# Fitting a helix to a TerB family protein

A single phenylalanine sits near one end of this binding site, which otherwise mixes aliphatic side chains with polar and charged ones. The target is a tellurite resistance TerB family protein from Devosia, possibly one domain of it, and the binder is a 93-residue minibinder.

Target sequence: MSTAAQDALIQLMVVAASSDDAMSERELRRIETLVGRLPAFEGFDKGRITAVANACIDTLNGSHGLDQLVDDAIAALPVKMQDTAYALVVEITAVDLQLTQEELRFLELVRDKMELDRLVTAAIETAARARHRRMPR

Starting binder: RRRRSPDEEEEEEEEIEEAVFILLLMRIIRQIRRFKRIWYIRQRLKELDEEGADGELKEELEELIEEEEEEGEEEDEEDEELLEEALEELEEE

Structure prediction before any mutation:
Amino acid sequence: MSTAAQDALIQLMVVAASSDDAMSERELRRIETLVGRLPAFEGFDKGRITAVANACIDTLNGSHGLDQLVDDAIAALPVKMQDTAYALVVEITAVDLQLTQEELRFLELVRDKMELDRLVTAAIETAARARHRRMPR
Amino acid sequence: RRRRSPDEEEEEEEEIEEAVFILLLMRIIRQIRRFKRIWYIRQRLKELDEEGADGELKEELEELIEEEEEEGEEEDEEDEELLEEALEELEEE
């Protein structure tokens, strides 16, 4: 997978992390962990994470802001990697399973720009819920 | 007073470098969060325009954007001070 595609995945995760009303060091370390472990990031220089995240600022300042950022990121991805990207975005946003309206609107923005079947996105969302479920008392 | 061992010195440097990395990334993330919140408010303004809603709610949302931008300038100044302090500690090592 190209460096541009890897950058796009990181940018989507970073923006997904930023939708929470509280930013925590834990979310940042989760992104770092995913970049270090997942096959999609093979060969990626982890020292570049900050520069890739900072590049989001320039795009967000542009006339089309967040929409342009998501458009650019999805355009940089091979179509077959779009489910990977959505899974990563959901993983980051689903930390506490209580999504704000802002977070729901962001997920909708991402889904609307992707070529994913609703069955695929529903499966990804269901898996995230299953993974983050607390043990019943 | 004992000298620090090479292993202890290496561990301390690694901890400081990691702290600077986290501070830098947190600063970037806070800026992105501000843009996302403003984006969300602008989506609401667009929806209100399409609904033909009155101007009072629209003025409140526009005021929230200005407040968000003003808070961001204060946060940027605070983040810059924290980063400068962390970099000074790293240079002293």

The binder meets the target through its first helix. A script picks the replacements, and each candidate is built on and compared with the current lead. Every structure and outcome here is computed; none is measured.

## Candidate 1

The p.Pro6Leu/p.Ala19Asp/p.Ile29Val variant is set against the starting design, and its predicted binding is about the same. Binder positions 6 and 19 make no steady target contact before or after. Valine at 29, one carbon smaller than isoleucine, keeps the target's Leu28 but loses Val14. The starting design remains the lead.

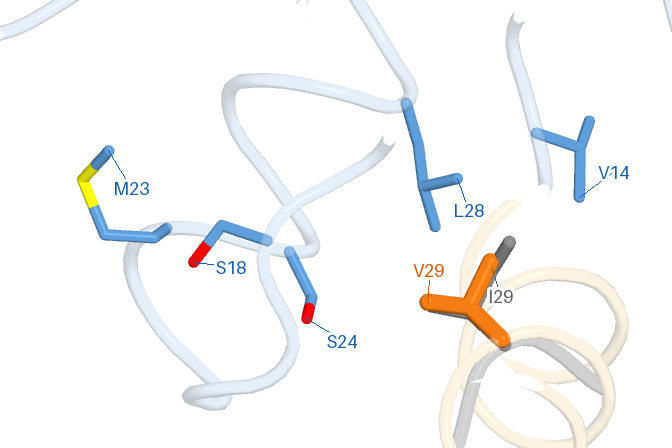
Close-up of p.Ile29Val near target Val14 and Leu28, with the old side chain gray, the new one orange and target residues blue. Here and below, any dashes link polar atoms that lie close in one sampled model; the text follows the consensus of the predictions, so the two can differ.

## Candidate 2

In the model, p.Ile22Leu/p.Ile32Leu/p.Tyr40Asn appears to compromise binding. In the lead, binder Ile22 rests on target Glu25 and Arg29, Ile32 on target Val15 and Leu60, and Tyr40 on target Gln101, Glu102 and Arg105. The variant cannot be placed reliably, so its contacts are unknown. Altered branching or the missing ring could each be responsible.

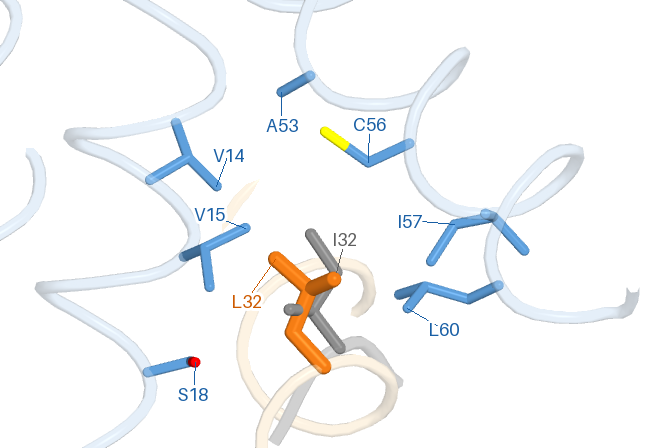
Close-up of p.Ile32Leu with target Val15, Cys56 and Leu60.

## Candidate 3

As far as predicted binding goes, p.Met26Leu/p.Phe35Leu/p.Tyr40Trp is beneficial. Binder Leu26 trades target Leu28 for Ser24 and Glu25. Leu35 keeps target Leu60 and Asn61 and adds Ile57, while Trp40 narrows its contacts to target Arg105, a plausible partner for a broad aromatic ring.

Nearby, binder Lys36 gains a salt bridge to target Glu102. Binder Trp39 leaves target Arg105 and Leu109, picks up Gly65, and moves its hydrogen bond from Asp67 to the His64 backbone. The credit cannot be divided, and all three replacements enter the new lead.

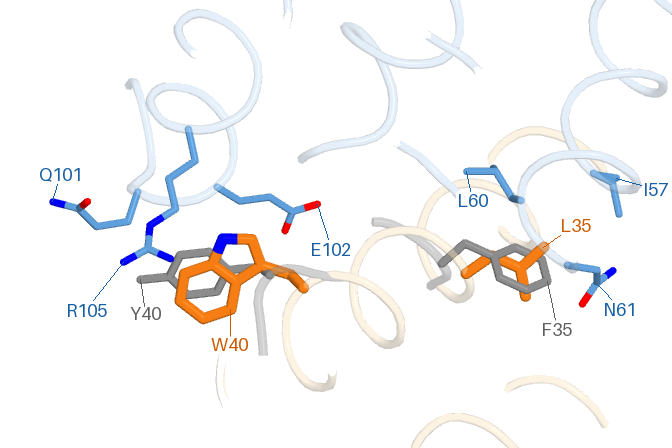
Close-up of p.Tyr40Trp and p.Phe35Leu with target Ile57, Leu60, Asn61 and Arg105.

## Candidate 4

According to the prediction, p.Ile29Val/p.Ile32Asn/p.Trp39Phe makes the binder much worse at holding the target. No dependable pose emerges. Binder Ile32 had covered target Val15, Cys56 and Leu60, a greasy patch likely to suit asparagine poorly. Phenylalanine at 39 lacks the ring NH for a hydrogen bond to the target's His64 backbone. Valine at 29, tolerated in candidate 1, is the least likely culprit.

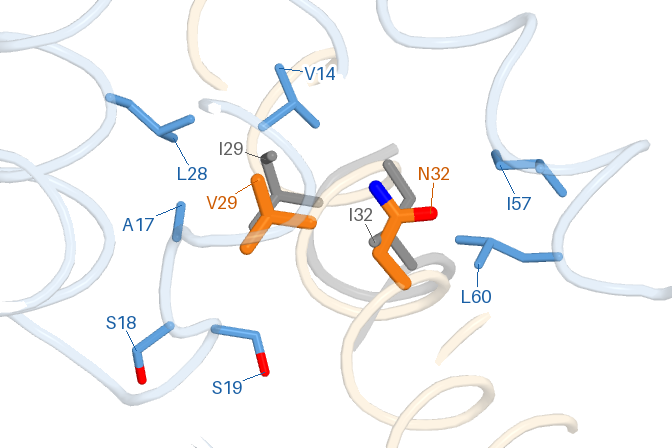
Close-up of p.Ile32Asn and p.Ile29Val with target Val14, Leu28, Ile57 and Leu60.

## Candidate 5

Predicted affinity after p.Glu18Asp/p.Arg34Met is improved. Binder Glu18 only grazed target Arg29 in the lead, whereas the shorter Asp18 forms a salt bridge with it, despite the like charge of target Glu32 nearby. Binder Ile22 also settles onto target Glu25 and Arg29, although Leu26 loses its hold on target Ser24 and Glu25.

Position 34 has no steady contact with either side chain. The salt bridge is the more obvious explanation, but it is not tested alone. Both replacements carry forward.

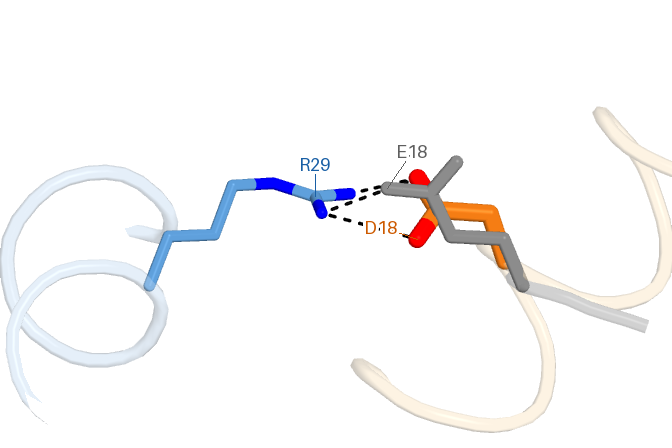
Close-up of p.Glu18Asp with target Arg29.

## Candidate 6

Set against the current lead, p.Leu24Ile/p.Lys36Leu is indistinguishable in predicted binding. Binder position 24 touches target Thr50 either way. Lys36 had hydrogen bonds to target Ser18, Ser19 and the Val15 backbone, plus its salt bridge to Glu102. Leucine gives these up and nestles against target Val15, Ser18, Leu60 and Leu66. Nonpolar packing may roughly repay the lost polar bonds. The lead is unchanged.

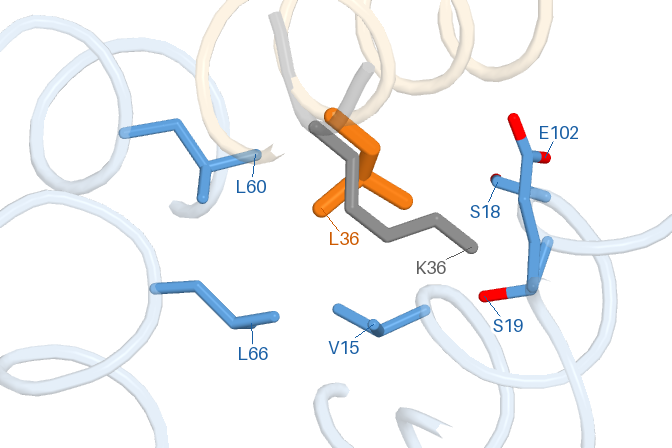
Close-up of p.Lys36Leu with target Val15, Ser18, Leu60, Leu66 and Glu102.

## Candidate 7

By the calculation, p.Leu26Met/p.Ile29Val/p.Lys36Leu appears to boost binding. Binder Leu36 makes the same exchange as in candidate 6. The restored Met26 lies on target Leu28, as leucine did, and Val29 swaps target Val14 for Met23 while keeping Ser18 and Leu28.

Both Val29 and Leu36 have appeared in neutral candidates, so the gain may come from Met26 or from the combination; the contacts do not settle it. This becomes the lead, with all three replacements.

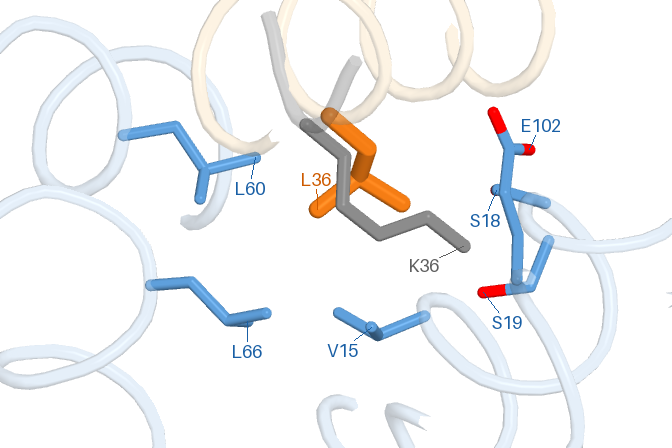
Close-up of p.Lys36Leu with target Val15, Ser18, Ser19, Leu60 and Leu66.

## Candidate 8

For modelled binding, p.Val29Glu/p.Arg30Trp/p.Leu36Asn is severely detrimental. The variant has no trustworthy pose. Binder Val29 had sat against target Met23 and Leu28, where a carboxylate would probably be costly to bury. Asparagine at 36 lacks the nonpolar length that both leucine and lysine offer target Leu66. Tryptophan adds bulk at binder position 30, which only brushed target Met23.

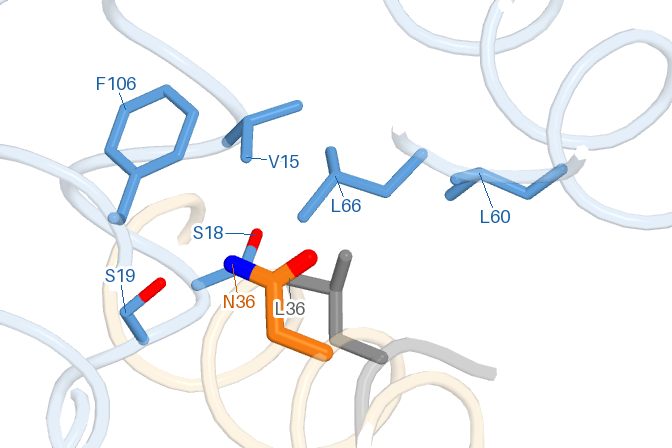
Close-up of p.Leu36Asn, laid onto the earlier design's pose, with target Val15, Leu60, Leu66 and Phe106.

## Candidate 9

The prediction is that p.Ser5Gly/p.Glu77Pro leaves the binder worse at holding the target. Neither position touches the target steadily, before or after, so contacts do not explain this. Position 5 is in a binder loop, but 77 is in the second helix, which proline could destabilize.

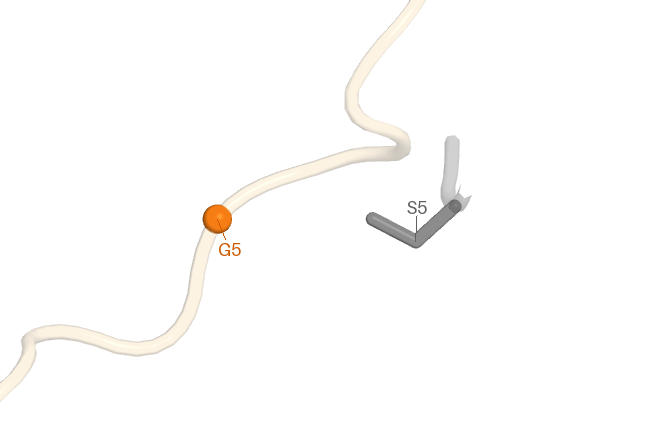
Close-up of p.Ser5Gly, with the old binder laid onto the new pose and no target residue close enough to draw.

## Candidate 10

Computed affinity after p.Asp18Gln/p.Arg30Glu/p.Arg33Asp is sharply reduced. The complex cannot be modelled with confidence. Glutamine lacks the charge for binder position 18's salt bridge to target Arg29. Binder Arg33 had touched target Ser18 and hydrogen bonded to the Asp21 backbone. Acids at 30 and 33 may be repelled by the target loop carrying Asp20 and Asp21.

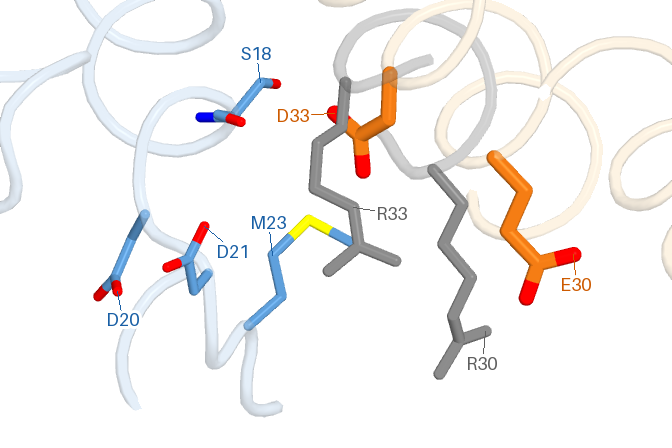
Close-up of p.Arg33Asp and p.Arg30Glu, laid onto the earlier design's pose, with target Ser18, Asp20, Asp21 and Met23.

## Candidate 11

Compared with the current lead, p.Met26Ile/p.Gln31Met/p.Leu35Phe has inferior predicted binding. Every partner is retained: target Leu28 for binder position 26, Ile57 for 31, and Ile57, Leu60 and Asn61 for 35. The contacts therefore offer no explanation, though the result fits candidate 3 in hinting that leucine suits position 35 better than phenylalanine.

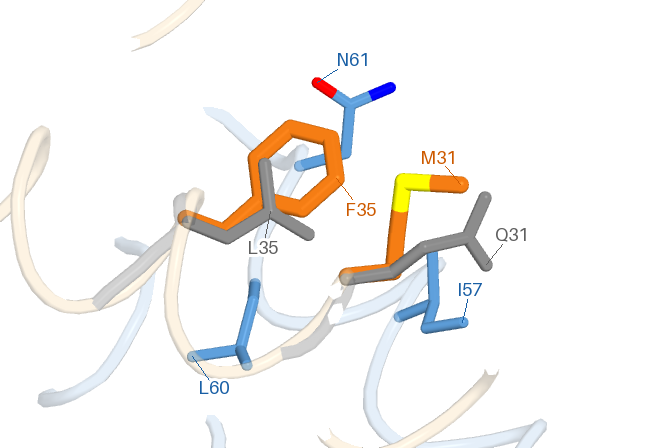
Close-up of p.Leu35Phe and p.Gln31Met with target Ile57, Leu60 and Asn61.

## Candidate 12

In the model, p.Phe21Ser/p.Arg30His/p.Ile32Asn appears to compromise binding heavily. Binder Phe21 had spanned target Glu32, Ile49 and Thr50, but serine loses Ile49 and scarcely reaches the others. Binder Asn32 keeps target Leu60 and drops Ser18 and Cys56. Position 30 still just skims target Met23. Stripping nonpolar surface from two packed positions probably accounts for the decline.

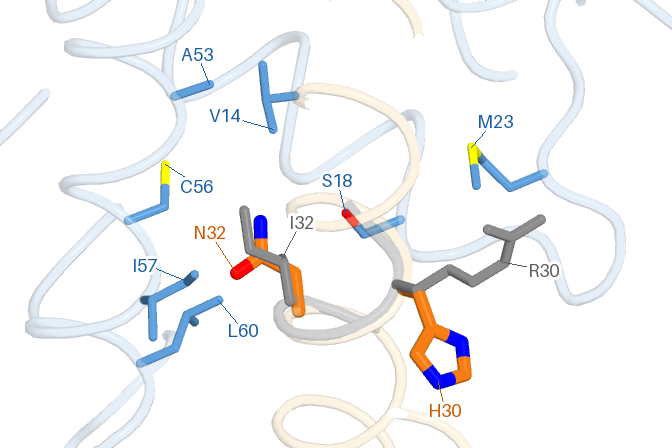
Close-up of p.Ile32Asn and p.Arg30His with target Ser18, Met23, Cys56 and Leu60.

## Candidate 13

Where predicted binding is concerned, p.Asp18Glu/p.Phe21Leu/p.Arg33Met is detrimental. Binder Glu18 keeps the salt bridge to target Arg29, so that bridge does not require aspartate. Leu21 loses target Thr50. Met33 spreads over target Ser18, Asp21, Ala22 and Met23 but forfeits the backbone hydrogen bond. The extra packing seemingly fails to offset the losses.

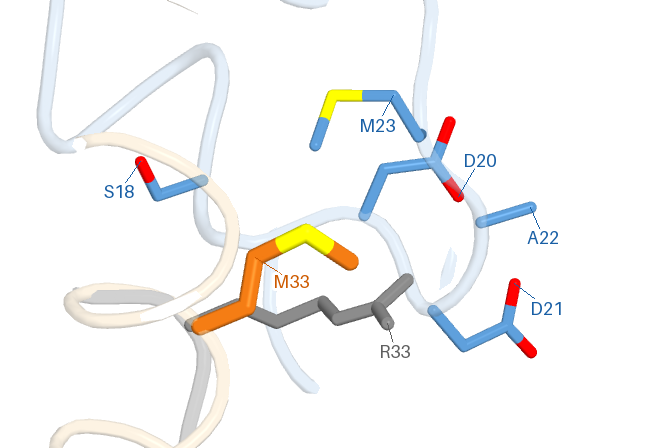
Close-up of p.Arg33Met with target Ser18, Asp21, Ala22 and Met23.

## Candidate 14

According to the prediction, p.Phe21Met/p.Leu23His weakens the binder's hold. Binder Met21 retains only target Glu32, and binder Leu24 and Leu25 both lose target Thr50. Position 23 has no steady target contact either way. The rigid ring at 21 may help seat this stretch of helix, though an indirect effect of histidine remains possible.

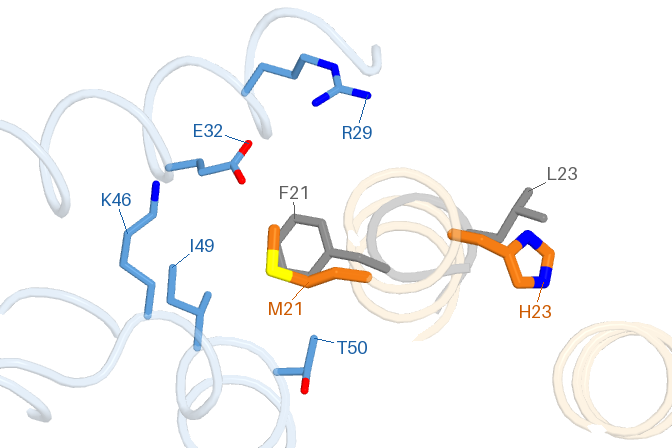
Close-up of p.Phe21Met and p.Leu23His with target Glu32, Ile49 and Thr50.

## Candidate 15

Expected affinity after p.Met26Trp/p.Ile32Leu/p.Arg37Asn is reduced. Binder Trp26 adds target Met23, Ser24 and Glu25 to Leu28. Leu32 keeps target Cys56 but exchanges Ser18 and Leu60 for Ile57, and Asn37 loses arginine's salt bridge to target Asp21. Either the shifted packing or the missing charge could outweigh tryptophan's wider reach.

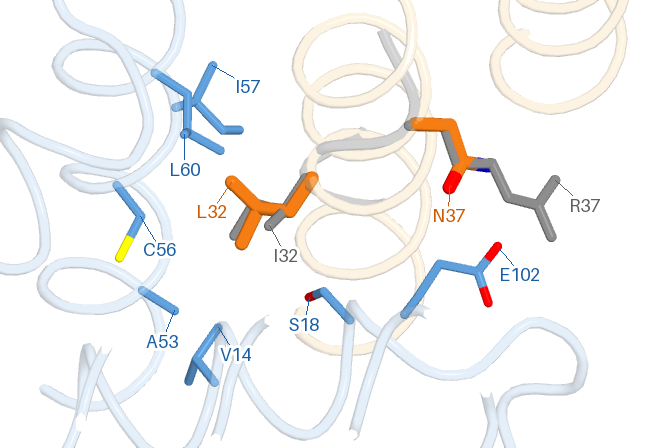
Close-up of p.Ile32Leu and p.Arg37Asn with target Ser18, Cys56, Ile57, Leu60 and Glu102.

## Candidate 16

The p.Arg30Leu/p.Arg33Gln/p.Leu35Asn variant is set against the current lead, and its modelled binding is inferior. Binder Leu30 sits more firmly on target Met23, and Gln33 hydrogen bonds to the backbone of target Asp20 instead of Asp21. Asn35 keeps target Leu60 but loses Ile57 and Asn61. Thinner packing and less positive charge beside the acidic loop are both plausible causes.

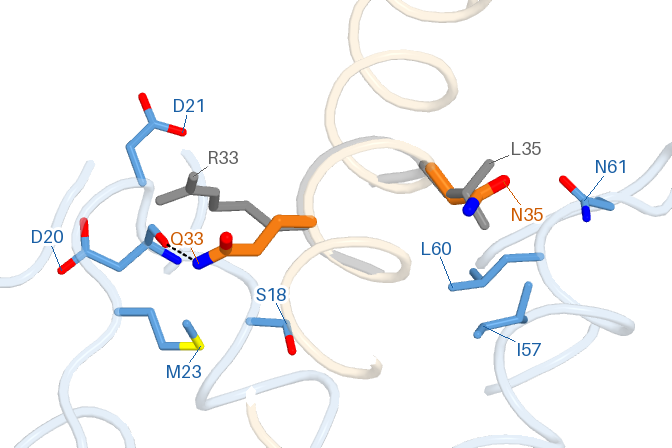
Close-up of p.Arg33Gln and p.Leu35Asn with target Asp20, Asp21, Ile57, Leu60 and Asn61.

## The best design

Candidate 7 is the best overall, with a confidently modelled interface and far better predicted binding than the start. Its net replacements are p.Glu18Asp/p.Ile29Val/p.Arg34Met/p.Phe35Leu/p.Lys36Leu/p.Tyr40Trp.

Final sequence: RRRRSPDEEEEEEEEIEDAVFILLLMRIVRQIRMLLRIWWIRQRLKELDEEGADGELKEELEELIEEEEEEGEEEDEEDEELLEEALEELEEE

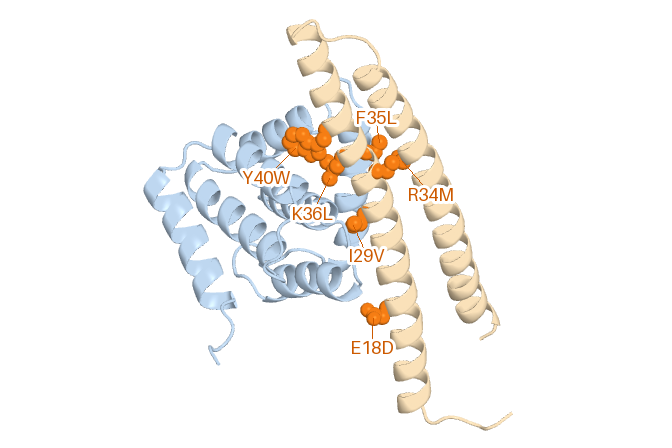
The whole final complex, with the target pale blue, the binder pale orange and side chains that differ from the start as orange spheres.

## What this target wants

Because replacements came in groups, these preferences are inferences. The predictions favor a helix with a nonpolar middle: binder Met26 and Val29 on target Leu28, Ile32 on target Cys56 and Leu60, Leu35 on target Ile57 and Leu60, and Leu36 on target Val15 and Leu66.

They favor aromatic rings on either side, with binder Phe21 over target Ile49 and Thr50, Trp39 by target Gly65 to Asp67, and Trp40 against target Arg105. They also favor complementary charges: an acid at binder position 18 for target Arg29, and arginines at 33 and 37 beside target Asp21.

On the same evidence, avoid small polar or acidic side chains at binder positions 21, 29, 32, 35 and 36, acids facing the target's aspartate loop, and proline within the binder's second helix.